# Designing a helical minibinder for a C40 peptidase

This site poses a problem of polarity. It consists largely of loops, where glycines, small polar side chains and exposed backbone lie among a few rings. A binder that covers polar groups must replace the hydrogen bonds they made with water.

The target is a C40 family peptidase from Pontibacter: MERDWIRAGGDAPAGELITYAMSLMGTPYKYGGTTDSGFDCSGFTSHVFQEFGVPISRSSTTQSEDGIAVSRDEAQPGDLVIFTGTNPHVREPGHVGIVISEPGDTISFVHSSSNGGVKISQVEGTGYDVRFLGVRRVL

The starting binder has 63 residues and presents two helices: QVSYEEVKRVIQEIEEQLDQIDERIDEMVKNGYSDEEMEILWERFEYLDKLIMKLYELLKKLQ

Predicted starting complex, target first:
């Protein structure tokens, strides 16, 4: 197996990864899905990263422990953003997306939602702000 | 037995309700409502999300 991240030299092209992730917009949600015929939330993130030779864990719970912790205001394209599930009072990972916004901006992310499949959402000013748990950098 | 198409149709109806609730949650967050003021919306959101997840699981089995 070739090691594409080696060719990128640690500056793995988050832009190319994000471009690929965005090309999947509209892909339907699928329970347990990990392919472009349908994704669950962490299946989408693991699929995108795998296409660039960056293996991450399969579940949102384990993805919340991949890589290193990054402060909210330092989130950058290619970081994982971690949220609670739909009960924001349970402060355990239940959802995940891929950051597409620049550091210091309102966090925008691409994710596979049970409501609409692969789409872009924002953290600030939405219910995702209430659900926000943290950011992980795996690139 | 329920059909694949019937399950798909119900999923679409729930997606519409989730969109409406999601938009309402976002509006209330922007307007500074407290968690207590939003509790009914979060309950409804969680209920429909759990339901749609079960329906997606069923849809997978019917394929």
């Amino acid at each position: 197996m070739e090691r594409d991240w080696i060719r990128a030299g640690g500056d793995a092209p988050a832009g190319e990864l994000i471009t690929y992730a965005m090309s999947l917009m509209g892909t339907p949600y699928k329970y347990g899905g990990t392919t472009d015929s349908g994704f669950d939330c962490s299946g989408f993130t693991s699929h995108v990263f795998q296409e660039f030779g960056v293996p991450i864990s399969r579940s949102s719970t384990t993805q919340s422990e991949d890589g290193i912790a990054v402060s909210r205001d330092e989130a950058q394209p290619g970081d994982l953003v971690i949220f609670t599930g739909t009960n924001p009072h349970v402060r355990e990972p239940g959802h995940v997306g891929i950051v597409i916004s620049e550091p210091g901006d309102t966090i925008s992310f691409v994710h596979s939602s049970s409501n609409g499949g692969v789409k872009i959402s924002q953290v600030e000013g939405t219910g995702y702000d209430v659900r926000f748990l943290g950011v992980r950098r795996v690139l | 037995q329920v059909s694949y198409e019937e399950v798909k149709r119900v999923i679409q109806e729930i997606e519409e309700q989730l969109d409406q609730i999601d938009e309402r949650i976002d509006e209330m967050v922007k307007n500074g409502y407290s968690d207590e003021e939003m509790e009914i919306l979060w309950e409804r959101f969680e209920y429909l999300d759990k339901l749609i997840m079960k329906l997606y699981e069923l849809l997978k089995k019917l394929q």

All structures and binding outcomes here are computed, and none has been measured. Each design mutates the parent sequence, meaning the best binder so far.

## 1. Lys30Asp

Lys30, on binder helix 1, grazes target Gly125. Consider Lys30Asp, which is predicted to weaken binding greatly. No reliable pose emerges. So faint a contact hardly explains the loss, though a negative charge may sit badly near target Glu124.

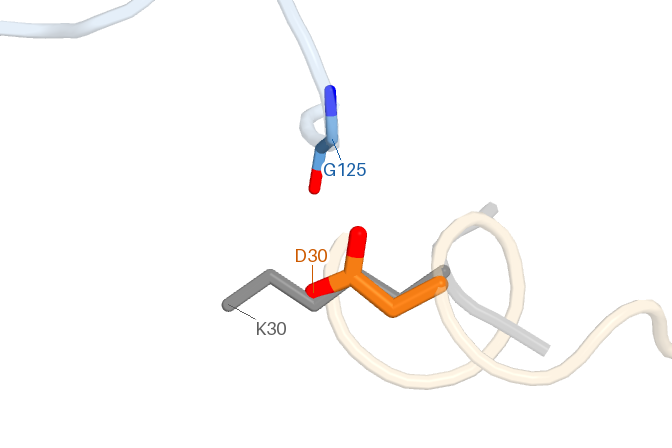
Lys30Asp, overlaid on the parent's pose beside target Gly125, with the old side chain gray, the new one orange and target residues blue. The close-ups each come from a single predicted structure, whose polar contacts are dashed; some don't hold up in repeat predictions, and the text doesn't count them.

## 2. Phe45Ser

Phe45, on binder helix 2, rests against target Thr86. The Phe45Ser variant binds worse in the model. Its placement is uncertain, but serine probably offers too little nonpolar surface to cover the threonine.

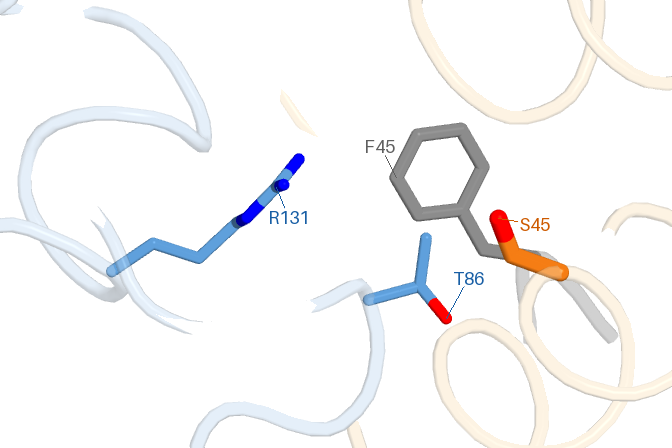
Phe45Ser with target Thr86 and Arg131.

## 3. Glu15Phe/Phe45Tyr/Tyr56Phe

Glu15 of helix 1 brushes target Ser114, Asn115 and Gly116, and Phe45 meets target Thr86. Tyr56 of helix 2 lies against target Tyr29 and Ser114, hydrogen-bonding to the latter's backbone. For this variant, we'd expect weaker binding than the parent's. There is no dependable pose; losing the Tyr56 hydroxyl is one possible cause.

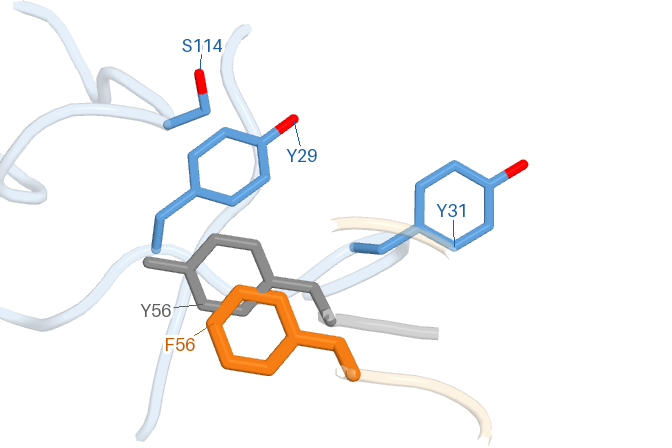
Tyr56Phe with target Tyr29, Tyr31 and Ser114.

## 4. Asp19Leu

Asp19 of helix 1 hydrogen-bonds to target Asn115. Predicted binding after Asp19Leu is worse than the parent's. The binder cannot be placed with confidence. Leucine has no polar side-chain atoms, so it likely deprives the asparagine of a partner.

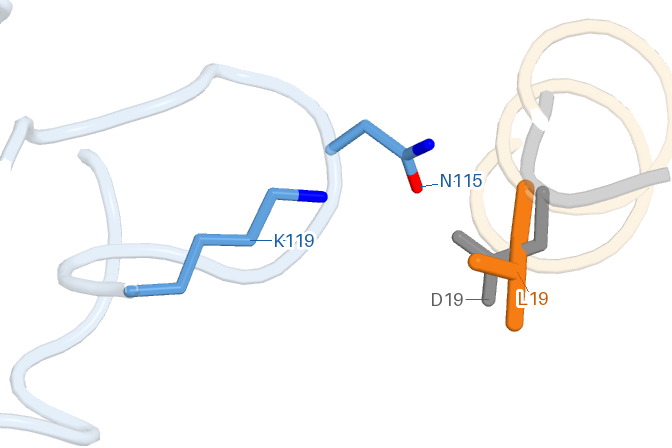
Asp19Leu with target Asn115 and Lys119.

## 5. Asp26Lys/Phe45Met/Glu57Gly

Asp26 of helix 1 touches target Thr126 and hydrogen-bonds to the Gly127 backbone. On helix 2, Phe45 and Glu57 meet target Thr86 and Tyr31, respectively. Together, these mutations are predicted to worsen binding sharply. No clear pose results. Lysine cannot accept a backbone hydrogen bond and glycine can loosen a helix, so either may contribute.

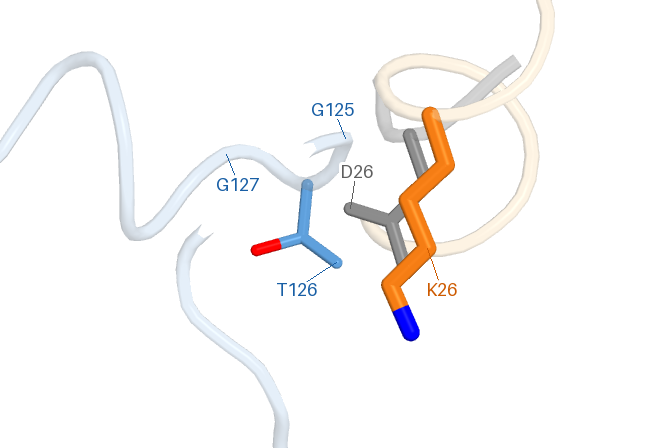
Asp26Lys, overlaid on the parent's pose, with target Gly125, Thr126 and Gly127.

## 6. Glu15Gln

Glu15 only skims the target loop from Ser114 to Gly116. The Glu15Gln variant is computed to bind much better and becomes the parent sequence. Gln15 hydrogen-bonds to the backbone of target Ser114 and nestles against Asn115. Further along, binder Lys60 gains packing and a backbone hydrogen bond with target Tyr31. Unlike a carboxylate, an amide can donate to a backbone carbonyl and is fairly cheap to bury, which plausibly explains the gain.

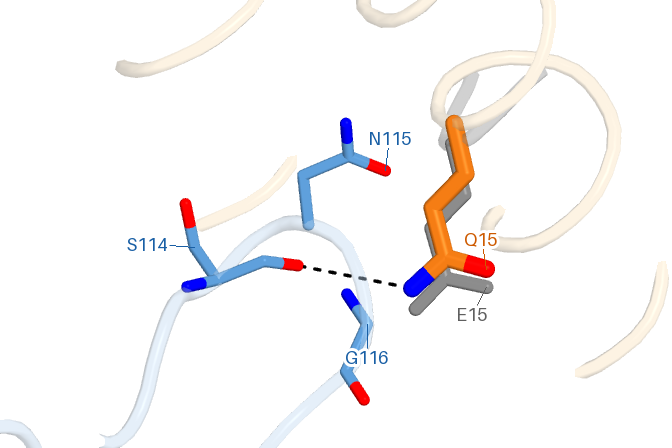
Glu15Gln with target Ser114, Asn115 and Gly116.

## 7. Ile25Leu/Met53Phe/Lys60Val

Ile25 of helix 1 scarcely reaches target Gly127. On helix 2, Met53 leans on target Tyr29, and Lys60 engages target Tyr31. Here we'd expect far weaker binding than the parent's. The pose is unresolved. Valine lacks lysine's reach and amino group, and a rigid phenylalanine may fit less easily than methionine.

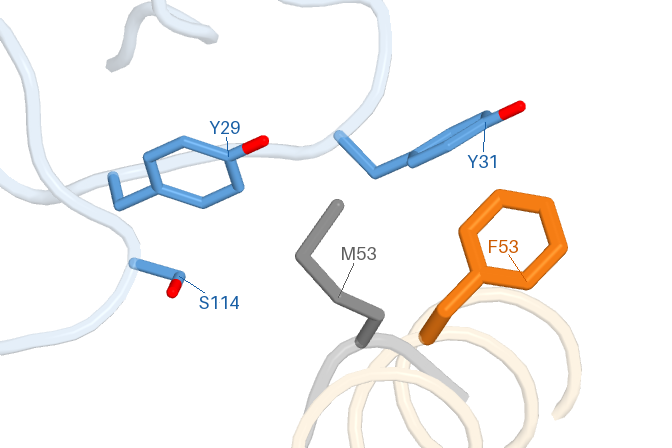
Met53Phe with target Tyr29, Tyr31 and Ser114.

## 8. Gln15Ile/Asp26Phe/Lys30Tyr

Gln15 and Asp26 hydrogen-bond to the target backbone at Ser114 and Gly127, while Lys30 contacts target Gly125. Modelled binding after these mutations is much worse than the parent's. No trustworthy pose appears, perhaps because the nonpolar replacements at 15 and 26 leave backbone groups unpaired.

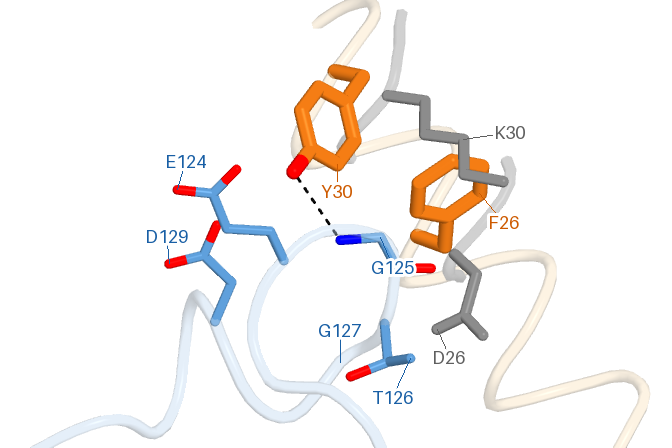
Asp26Phe/Lys30Tyr with target Glu124, Gly125, Thr126, Gly127 and Asp129.

## 9. Asp19Ala/Asp22Asn/Phe45Met

Asp19 hydrogen-bonds to target Asn115, which Asp22, one turn along, only grazes. Phe45 covers target Thr86. Consider this combination, which is predicted to weaken binding severely. The model settles on no firm pose. Losing the Asp19 bond would echo design 4, but the other mutations may matter too.

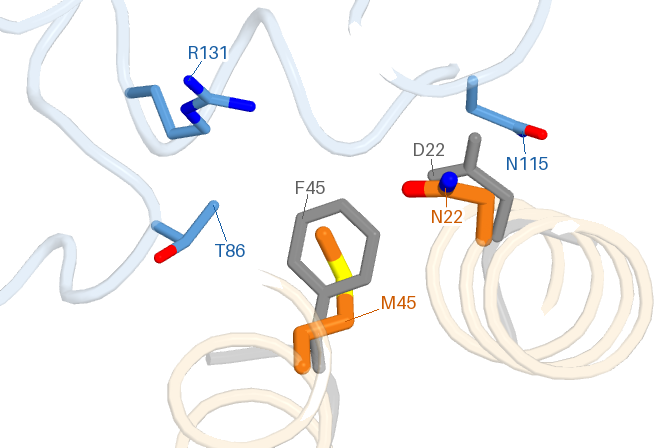
Asp22Asn/Phe45Met with target Thr86, Asn115 and Arg131.

## 10. Asp22Glu/Lys30Arg/Phe45Leu

Asp22 lies at the edge of target Asn115, while Lys30 and Phe45 rest on target Gly125 and Thr86. This variant binds far better in the model and becomes the parent sequence. Glu22 hydrogen-bonds to target Asn115, presumably because its extra methylene closes the gap. Arg30 and Leu45 keep their predecessors' contacts, so packing on the threonine needs no ring. The gain cannot be assigned to any one mutation.

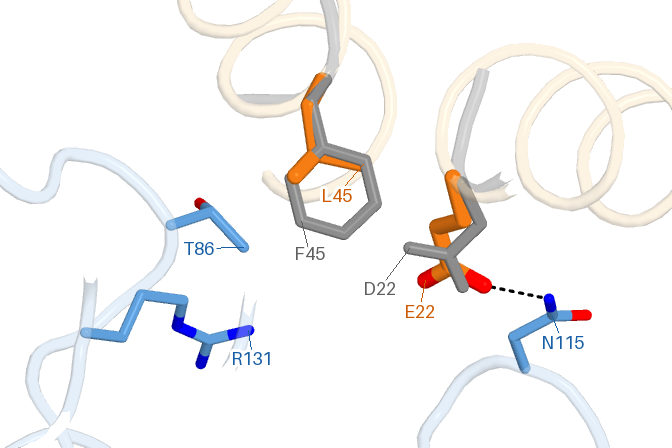
Asp22Glu/Phe45Leu with target Thr86, Asn115 and Arg131.

## 11. Asp35Leu/Glu46Asp/Asp49Glu

On helix 2, Asp35 brushes target His89 and Val130, and Glu46 lies against target Thr86 and Asn87. Asp49 touches target Thr86 and hydrogen-bonds to it and to Ser114. For this variant, we'd expect stronger binding, so it becomes the parent sequence.

Leu35 packs against target Pro88 and His89, and binder Glu39 also reaches that histidine. Asp46 adds hydrogen bonds to target Thr86 and the Asn87 backbone, while Glu49 keeps the bond to target Ser114 but drops the one to Thr86. Nonpolar cover for the rings and better-placed carboxylates may both help.

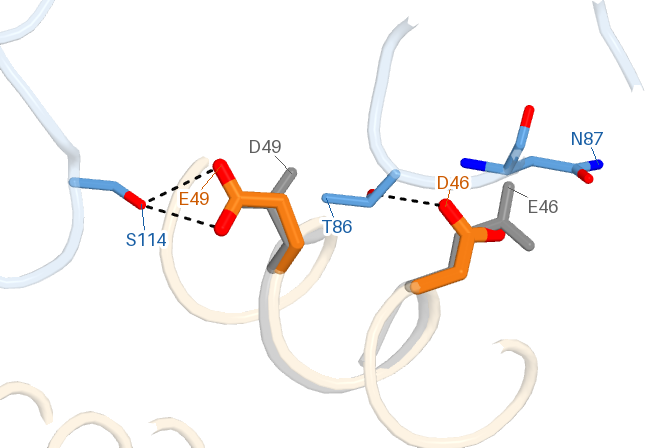
Glu46Asp/Asp49Glu with target Thr86, Asn87 and Ser114.

## 12. Met53Asn/Tyr56Asn/Glu57Leu

Met53 and Tyr56 lie against target Tyr29, Tyr56 also bonds to target Ser114, and Glu57 touches target Tyr31. Predicted binding after these mutations falls far below the parent's. Neither asparagine holds a steady contact, and Leu57 hardly reaches the tyrosine. Binder Gln15 also loses its contacts, and Lys60 its packing. Short polar side chains seem unable to cover this aromatic patch.

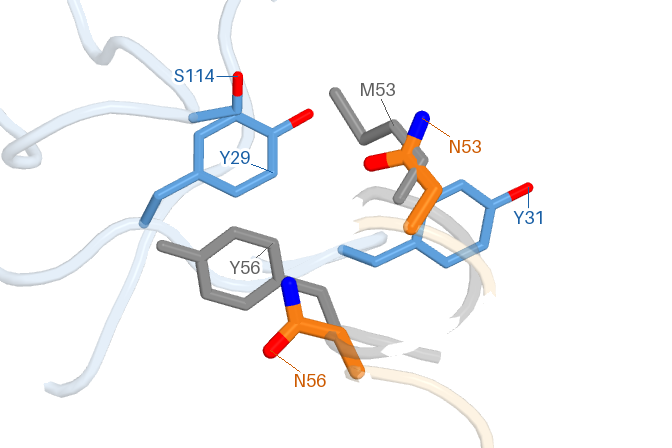
Met53Asn/Tyr56Asn with target Tyr29, Tyr31 and Ser114.

## 13. Val29Gln

Binder Val29, on helix 1, sits against target Gly125 and Thr126. Consider Val29Gln, which is predicted to leave binding about the same, so the parent stays. Gln29 retains only the threonine contact, suggesting that its contact with the glycine matters little.

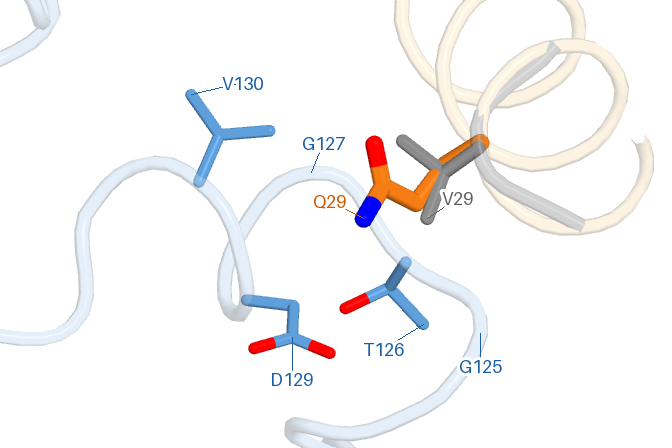
Val29Gln with target Gly125, Thr126, Gly127, Asp129 and Val130.

## 14. Asp26Gln/Val29Leu/Tyr56Ile

Asp26 and Val29 meet the target loop from Gly125 to Gly127, while Tyr56 bridges target Tyr29 and Ser114. This variant is computed to bind much worse. It has no convincing pose. Altering the backbone-bonding residues at 26 and 56 is a plausible cause, although neither is tested alone.

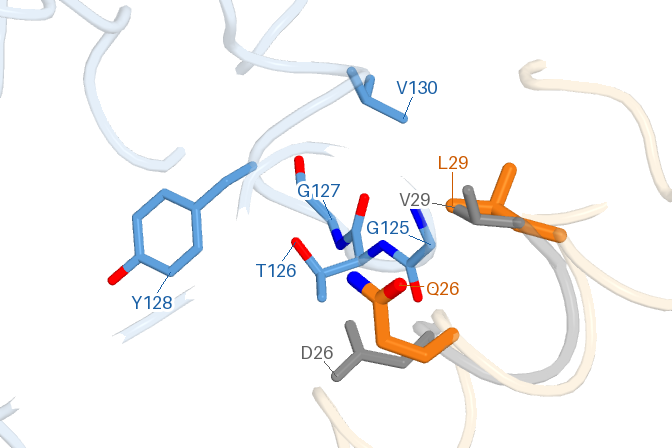
Asp26Gln/Val29Leu, overlaid on the parent's pose, with target Gly125, Thr126, Gly127, Tyr128 and Val130.

## 15. Leu18His/Arg30Ser/Tyr56Gln

Leu18 of helix 1 packs against target Asn115. Arg30 touches target Gly125 and now bonds to its backbone, and Tyr56 spans target Tyr29 and Ser114. We'd expect this variant to bind far more weakly than the parent.

His18 keeps its packing and Ser30 its hydrogen bond, but Gln56 only skims its partners. Binder Met53 gains contact with target Tyr31, while Glu22 loses its bond and Asp46 and Lys60 lose packing. Removing the tyrosine ring may unseat the wider interface.

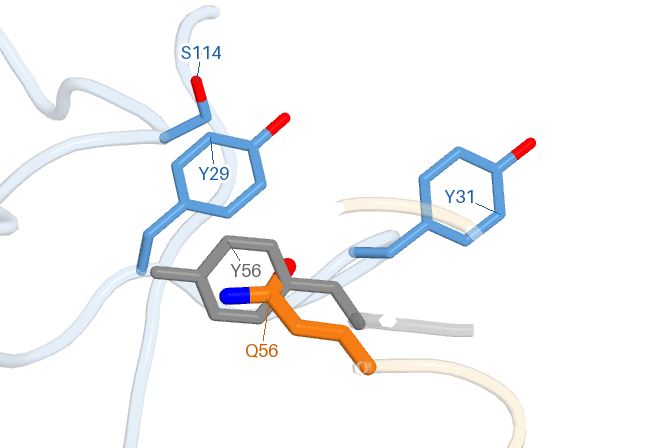
Tyr56Gln with target Tyr29, Tyr31 and Ser114.

## 16. Asp46Val

Asp46 hydrogen-bonds to target Thr86 and the Asn87 backbone. Modelled binding after Asp46Val is much worse than the parent's. Valine still packs against both residues but bonds to neither. Binder Leu35 and Gln15 lose packing, and new contacts from Glu49 to target Thr86 and Met53 to target Tyr31 do not compensate. The carboxylate probably anchors this loop.

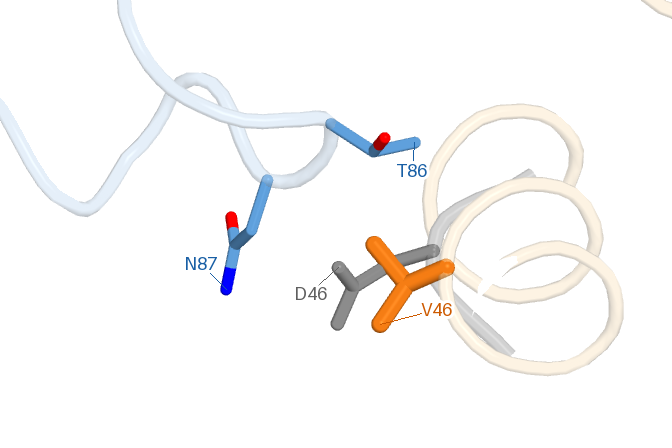
Asp46Val with target Thr86 and Asn87.

## 17. Val29Thr

Binder Val29 still rests on target Gly125 and Thr126. Val29Thr is predicted to leave binding essentially unchanged, and the parent stays. Like glutamine, Thr29 keeps just the threonine contact, so this position appears to tolerate polar side chains.

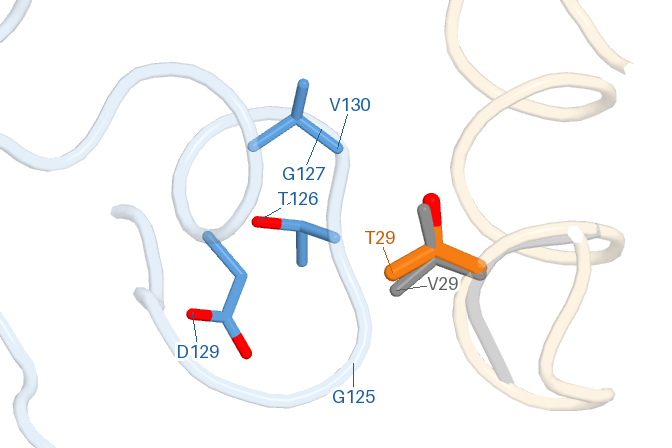
Val29Thr with target Gly125, Thr126, Gly127, Asp129 and Val130.

## 18. Val29Met/Arg30Ala/Leu35Ala

Val29 contacts target Gly125 and Thr126, Arg30 bonds to the target backbone at Gly125, and Leu35 covers target Pro88 and His89. This variant binds worse in the model. Met29 reaches target Thr126 and Val130, but neither alanine keeps a steady contact. Those losses likely outweigh anything methionine adds.

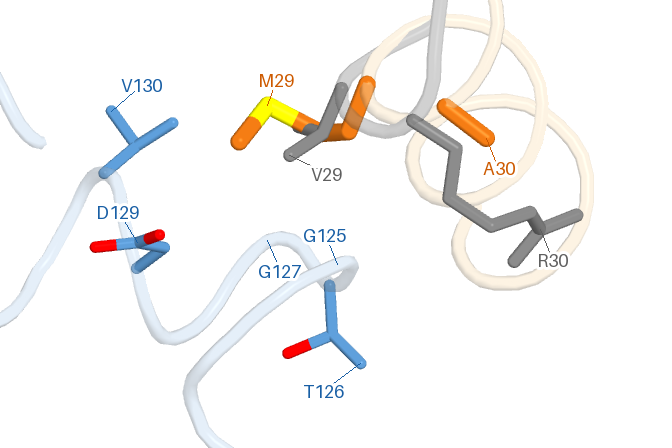
Val29Met/Arg30Ala with target Gly125, Thr126, Gly127, Asp129 and Val130.

## What the target wants

The best binder is design 11, which carries Glu15Gln/Asp22Glu/Lys30Arg/Asp35Leu/Phe45Leu/Glu46Asp/Asp49Glu. Its interface is confidently modelled, and its predicted binding is far better than the starting binder's.

Its sequence is: QVSYEEVKRVIQEIQEQLDQIEERIDEMVRNGYSLEEMEILWERLDYLEKLIMKLYELLKKLQ

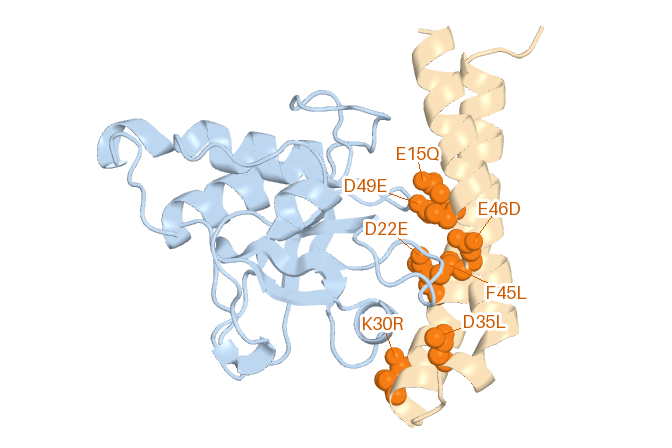
The final complex, with the target pale blue, the binder pale orange and side chains that differ from the start as orange spheres.

The predictions favor polar side chains of the right length along the target's loops. On helix 1, that means an amide at 15 for the Ser114 backbone, acids at 19 and 22 for Asn115, aspartate at 26 for the Gly127 backbone, and arginine at 30 beside Gly125. On helix 2, it means aspartate at 46 for target Thr86 and Asn87, and glutamate at 49 for Ser114. Single mutations support the choices at 15, 19 and 46 most directly.

Nonpolar packing fills the spaces between. Binder Leu35 covers target Pro88 and His89, Leu45 covers Thr86, and Met53 and Tyr56 cover Tyr29. Binder Trp42 lies against target Pro88, Gly127, Val130 and Arg131, though it is never mutated. Binder position 29 accepts valine, glutamine or threonine about equally.

The predictions disfavor aspartate at 30, serine at 45 and nonpolar replacements at 19 or 46. Every design that replaces Asp26 or Tyr56 also fares worse, although always alongside other mutations.